# Designing a minibinder for nucleoside diphosphate kinase

Target sequence: MEKTFVMVKPDGVQRQLIGEILLRFERKGLQLIGAKLMKVSEETAGEHYKEHNGKPFFGELVDFITSGPVFAMVWEGEDAIAVARQLIGKTNPKEALPGTIRGDFGMFVGKNIIHGSDSPESAAREINLFFKEDELVEDEKLMNQWIY

Starting binder sequence: SAVNFYSLEALKAAFTARLAELEALVDQYEAVEGAADPYTILLRKYIQDYREAFDEEMILDIVYNNLRKRVVEVEEDLAAARRGLPHSARRRR

In silico complex, binder last:
Amino acid sequence: MEKTFVMVKPDGVQRQLIGEILLRFERKGLQLIGAKLMKVSEETAGEHYKEHNGKPFFGELVDFITSGPVFAMVWEGEDAIAVARQLIGKTNPKEALPGTIRGDFGMFVGKNIIHGSDSPESAAREINLFFKEDELVEDEKLMNQWIY
Amino acid sequence: SAVNFYSLEALKAAFTARLAELEALVDQYEAVEGAADPYTILLRKYIQDYREAFDEEMILDIVYNNLRKRVVEVEEDLAAARRGLPHSARRRR
């Protein structure tokens, strides 16, 4: 089973979309492994965007992700990274299909609600950055025999 | 105030236009201050950083807003340089 990192960004939290997003991921059959409402520290934001350190826009990246609370999550399931990104929809909300989070609720690229990891490497790095081991809860999902 | 775009294609088009504008301004600044000027060198690095960020769609709107402000700042710095006055980045950082 694959784990992925999913984060409701400050705009998505302000728009009160956390519950809707949780519902869609659970109905798809992904297992929630960790979740927390948090304010991202400047240190954590800097580490998240560290490859942009020294670029002219680095400060704005840090300012955005620290501008308000985020809802960080870890989801588990077969092909969870790709499945989560399908639930999220295309980066441009107006090009995202109806039934996706961005397609249903997004209007602008700059307010696109939610982040999902794009690779196993980025998922592992983002999970480790945002969650401690004791904040992740794995349990048997008996429903898997009905999903897979 | 940040500029919001209703399509990725519109954002990419605006980004491309602003980056071309910035490059033209930096060419003019270089003509006044020289290629070895520390601020000219910094601005050339920034142009490359903006160019590399073009394909990073998840952050492109944030990068675009920084680029837009950079164009305005460099316009002011070019005008100051033509009058023999210091640029903004030297005064702030």

All structures and outcomes here come from a computational model and, though plausible, have not been confirmed by measurement.

## A53V, E56V and N66F

Problem. Each variant mutates the template, the best binder so far. In helix 2, binder A53 rests against target F57, and loop residue E56 hydrogen-bonds to target H52. In helix 3, N66 touches target F57 and hydrogen-bonds to E60 and the P56 backbone. What do A53V, E56V and N66F do together?

Solution. The variant is expected to be a much weaker binder, and the model cannot place it reliably. Lost hydrogen bonds or crowding around target F57 could be responsible, but no single mutation can be blamed.

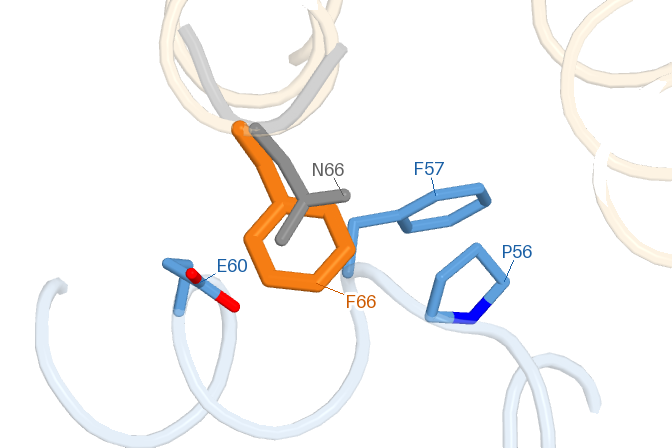
N66F near target P56, F57 and E60, with the variant laid onto the template's pose (old side chain gray, new one orange, target residues blue). Here and below, any dashes link polar atoms that lie close in one sampled model; the text goes by what most predictions agree on, which may be fewer bonds.

## F5D

Problem. Binder F5, in the N-terminal loop, grazes target F108. How does aspartate fare here?

Solution. F5D ranks about level with the template and is not kept. D5 makes no lasting target contact, so the ring's glancing touch probably contributes little.

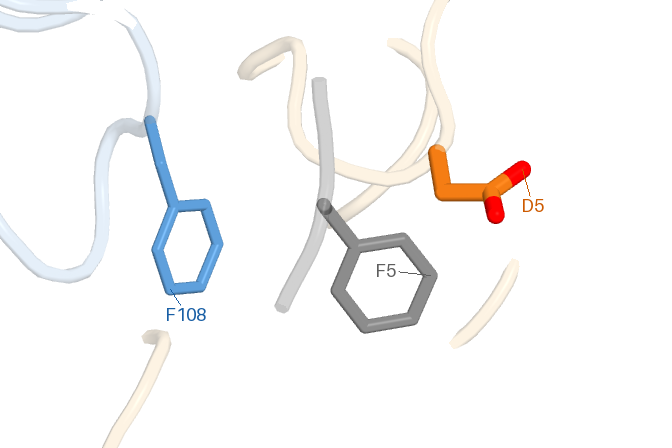
F5D beside target F108.

## K45Y, D61S and N66M

Problem. Binder K45, in helix 2, hydrogen-bonds to the backbone of target G54. D61, in helix 3, brushes target G110, while N66 bonds to target P56 and E60. What follows from K45Y, D61S and N66M?

Solution. The combination is predicted to destabilize the complex severely, leaving no dependable pose. Methionine cannot replace asparagine's hydrogen-bond donor, a possible cause, though the other mutations may also matter.

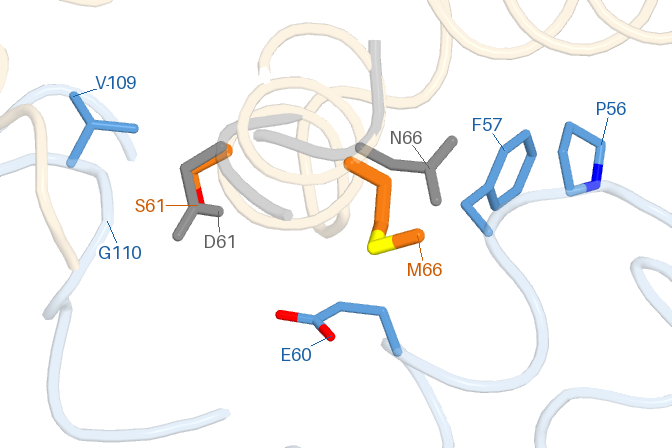
N66M and D61S with target P56, F57, E60, V109 and G110.

## N4H

Problem. Binder N4, in the N-terminal loop, only just reaches target K111. What does histidine do?

Solution. N4H is predicted to improve binding and becomes the template. H4 has no persistent target contact, so its contacts do not explain the gain.

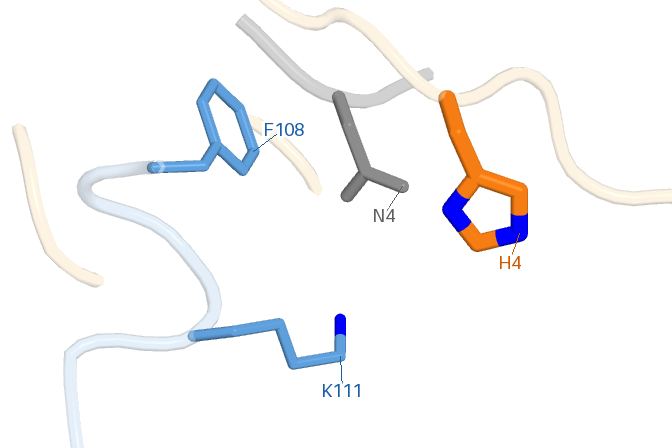
N4H near target F108 and K111.

## F5L, S7I and L11M

Problem. In this template, binder F5 and helix 1 residue L11 lie against target F108, which loop residue S7 skims. How do F5L, S7I and L11M fare?

Solution. They are predicted to diminish binding sharply and are dropped. The binder shifts, none of the new residues holds a contact, and binder D61 also leaves target F108. Although all three replacements are hydrophobic, together they may fit this patch poorly.

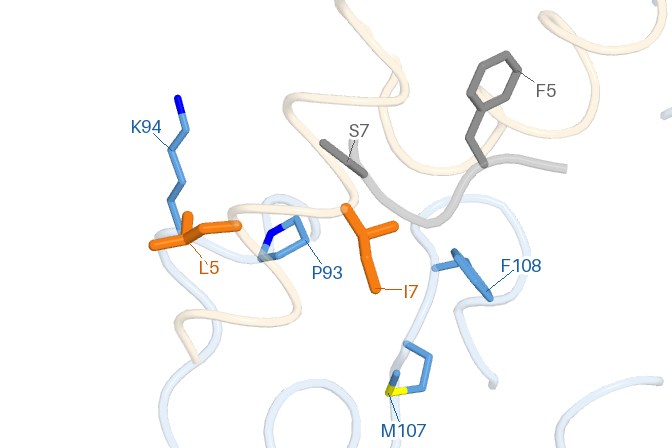
S7I and F5L with target P93, K94, M107 and F108.

## I62T

Problem. Binder I62, in helix 3, nestles against target E60, L61 and F64. What happens with the smaller, polar threonine?

Solution. I62T is predicted to impair binding, so isoleucine stays. T62 still touches target E60 and L61 but loses F64, and binder D61 loses a salt bridge to target K111. This largely nonpolar patch seems to need isoleucine's reach and hydrophobicity.

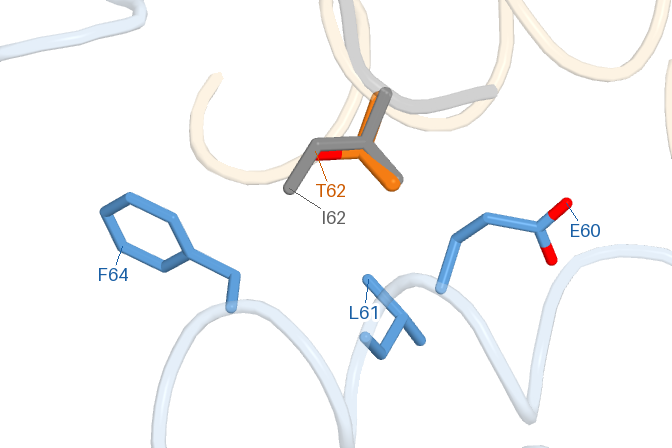
I62T beside target E60, L61 and F64.

## E57R

Problem. Binder E57, in the loop between helices 2 and 3, lightly touches target V109. What does reversing its charge with E57R do?

Solution. The variant ranks far lower and is discarded. R57 finds no steady partner, and binder E56 loses its hydrogen bond to target H52. Binder M58 moves from target T91 to H52, and D61 from target F108 to G110. Losing the acid or adding bulk may unsettle the whole loop.

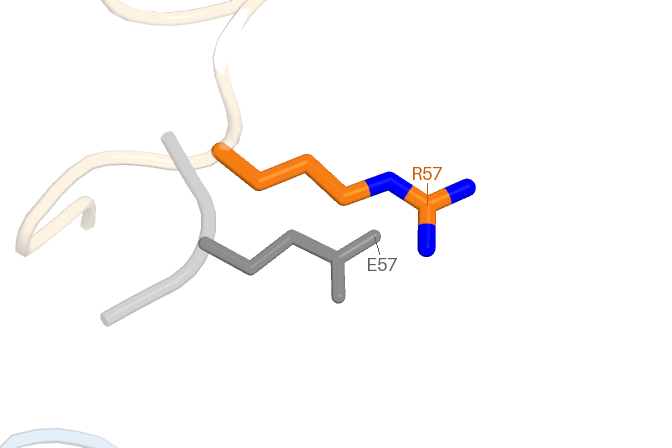
E57R with the old binder laid onto the new pose and no target residue close enough to draw.

## Y50I

Problem. Binder Y50, in helix 2, lies against target P56 and F57. How does isoleucine compare?

Solution. Y50I is expected to be a far weaker binder and is rejected. The model finds no convincing placement for it. A broad aromatic ring probably covers the proline and phenylalanine in a way that a short, branched side chain cannot.

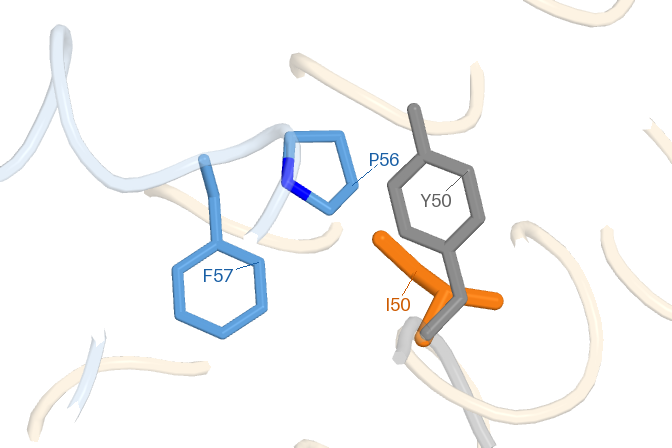
Y50I with target P56 and F57.

## R18K

Problem. Binder R18, in helix 1, has no regular contact with the target. What is the effect of lysine?

Solution. Predicted binding is essentially unchanged, and the template keeps arginine. K18 also stays clear of the target and preserves the positive charge, which likely explains the indifference.

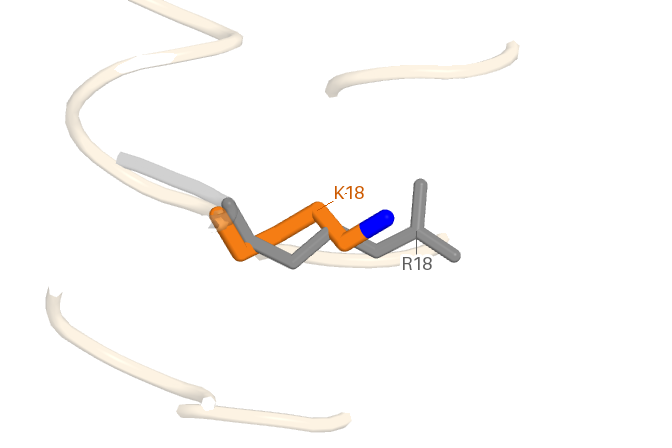
R18K, with no target residue near enough to be shown.

## Y46L

Problem. Binder Y46, in helix 2, leans on target P56. What does Y46L do?

Solution. The mutation is predicted to destabilize the complex and is not adopted. L46 still touches target P56, so the difference may lie in the quality of the contact: aromatic faces stack particularly well on proline rings.

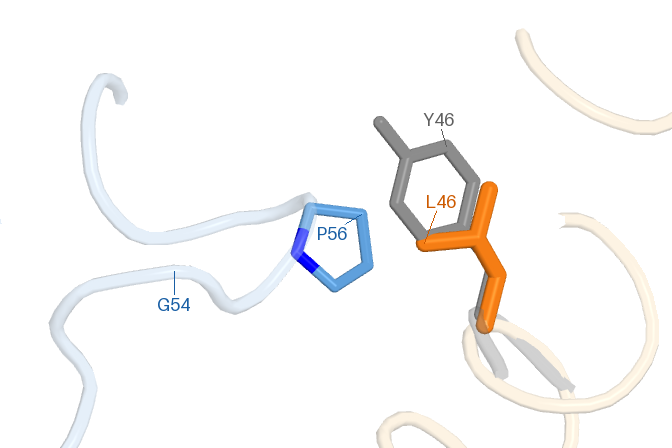
Y46L near target G54 and P56.

## K45S

Problem. Binder K45 donates a hydrogen bond to the backbone of target G54. How does the much shorter serine perform?

Solution. K45S ranks about the same, and the template is unchanged. S45 no longer holds on to the target, suggesting that this bond is dispensable. A flexible lysine often gains little by exchanging water for a protein partner.

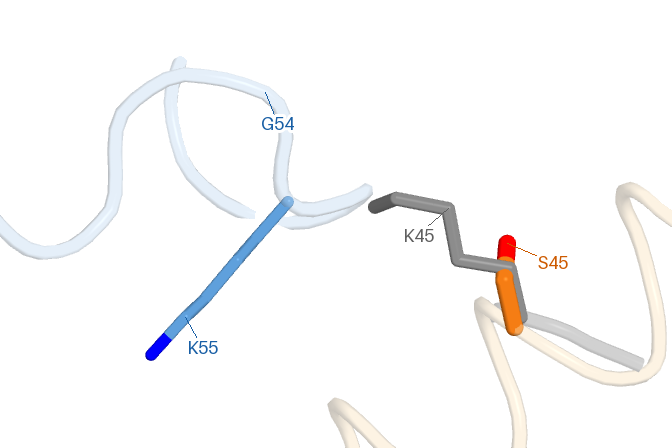
K45S beside target G54 and K55.

## L11F, E57W and R70M

Problem. Binder L11 rests on target F108, E57 grazes target V109, and R70, in helix 3, brushes target P56. What comes of L11F, E57W and R70M?

Solution. The set is predicted to impair binding greatly and is dropped. In a shifted pose, W57 meets target T91 and V109, M70 still skims P56, and F11 loses contact. Binder L8 and L60 gain contacts, but I62 leaves target L61. As with E57R, binder E56 loses its bond to target H52, and M58 trades T91 for H52. That resemblance points to position 57 without isolating it.

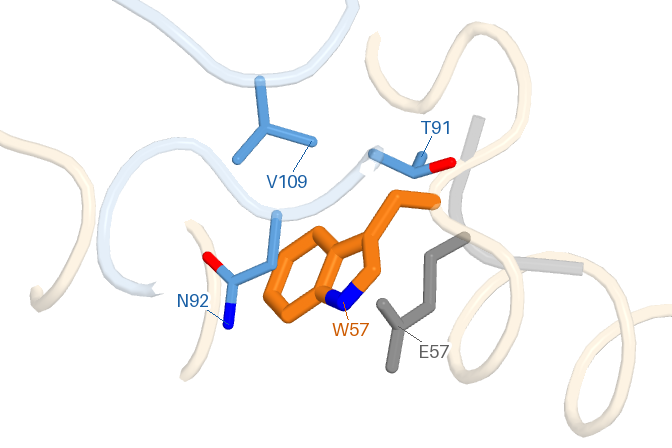
E57W with target T91, N92 and V109.

## Y6D, V63Y and R70L

Problem. Binder Y6, in the N-terminal loop, makes a backbone hydrogen bond with target K94. V63, in helix 3, sits against target F57, and R70 skims target P56. How do Y6D, V63Y and R70L fare?

Solution. This variant ranks far below the template, which stands. No trustworthy pose emerges. Tyrosine may be too large for valine's place beside target F57, but the three effects cannot be separated.

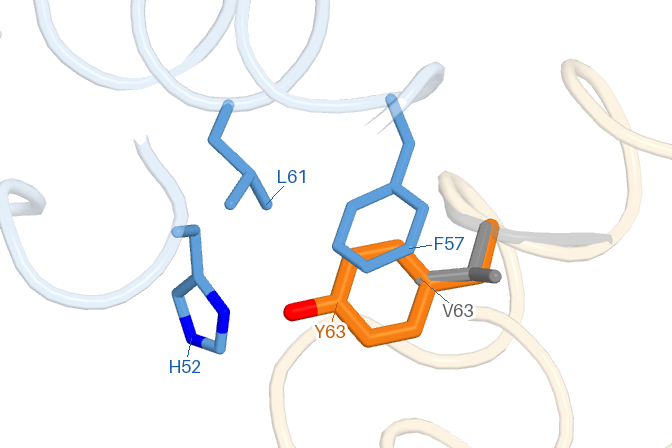
V63Y near target H52, F57 and L61, with the variant laid onto the template's pose.

## V63L

Problem. Binder V63 touches target F57. What does the slightly larger leucine do on its own?

Solution. V63L is predicted to diminish binding, so valine remains. L63 keeps the contact with target F57 and adds no new partner. The space appears to suit a compact side chain, consistent with the variant containing V63Y.

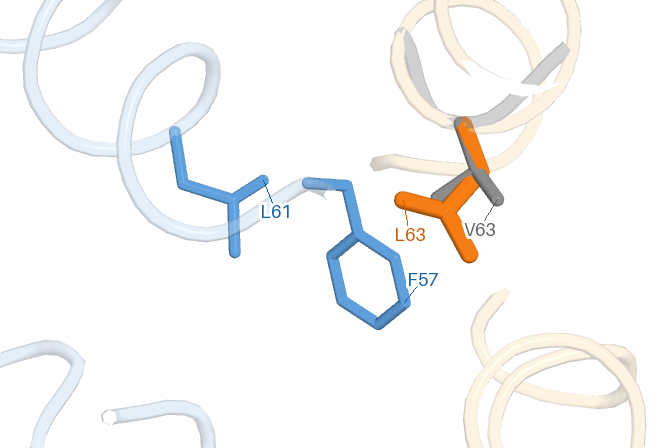
V63L beside target F57 and L61.

## A2P, M58E and N66Q

Problem. Binder A2, near the N terminus, makes no steady contact. Loop residue M58 lies against target T91 and N112, and N66 hydrogen-bonds to target E60 and the P56 backbone. What do A2P, M58E and N66Q do?

Solution. Together they are predicted to boost binding greatly, and all are kept. E58 hydrogen-bonds to target T91 and N112 and forms a salt bridge with R102. Q66 keeps the P56 backbone bond and lies against target P56, F57 and E60, though without the E60 bond. P2 stays off the target.

Elsewhere, binder H4 meets target F108, Y6 meets target M107, and F5 pairs its backbone with that of target V109. Binder D61 gives up target F108 and K111. Matching an acid to a polar, positively charged site is an appealing explanation, but no mutation here is tested alone.

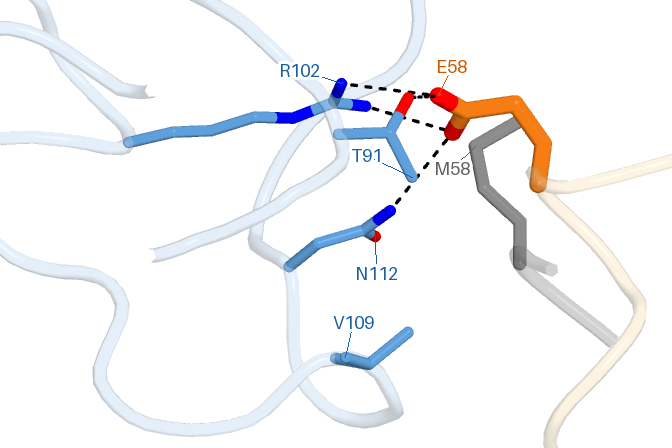
M58E with target T91, R102, V109 and N112.

## What the predictions favor

The best design carries A2P, N4H, M58E and N66Q. It ranks far higher than the starting binder, and its interface is modelled with confidence.

Final binder sequence: SPVHFYSLEALKAAFTARLAELEALVDQYEAVEGAADPYTILLRKYIQDYREAFDEEEILDIVYNQLRKRVVEVEEDLAAARRGLPHSARRRR

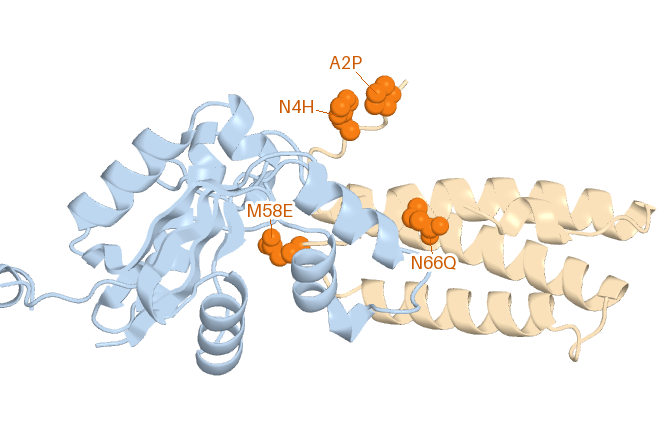
The whole final complex, with the target pale blue, the binder pale orange and side chains that differ from the start as orange spheres.

Around target P56, F57, L61 and F64, the predictions favor closely fitted packing: aromatic rings at binder positions 46 and 50, a hydrophobic isoleucine at 62 and a compact valine at 63. An amide at 66 can bond to the target's P56 backbone, and both variants with a nonpolar residue there rank far lower, albeit alongside other mutations.

In the binder's central loop, the favored design has glutamates at 56, 57 and 58, with E56 bonding to target H52 and E58 to target T91, R102 and N112. Its N-terminal region, including H4 and L11, lies along target M107 to V109. Binder positions 18 and 45 tolerate the substitutions tried.

The predictions argue against replacing the tyrosines at 46 and 50 with aliphatic residues, making 62 smaller and polar, enlarging 63, or putting a bulky or positive side chain at 57.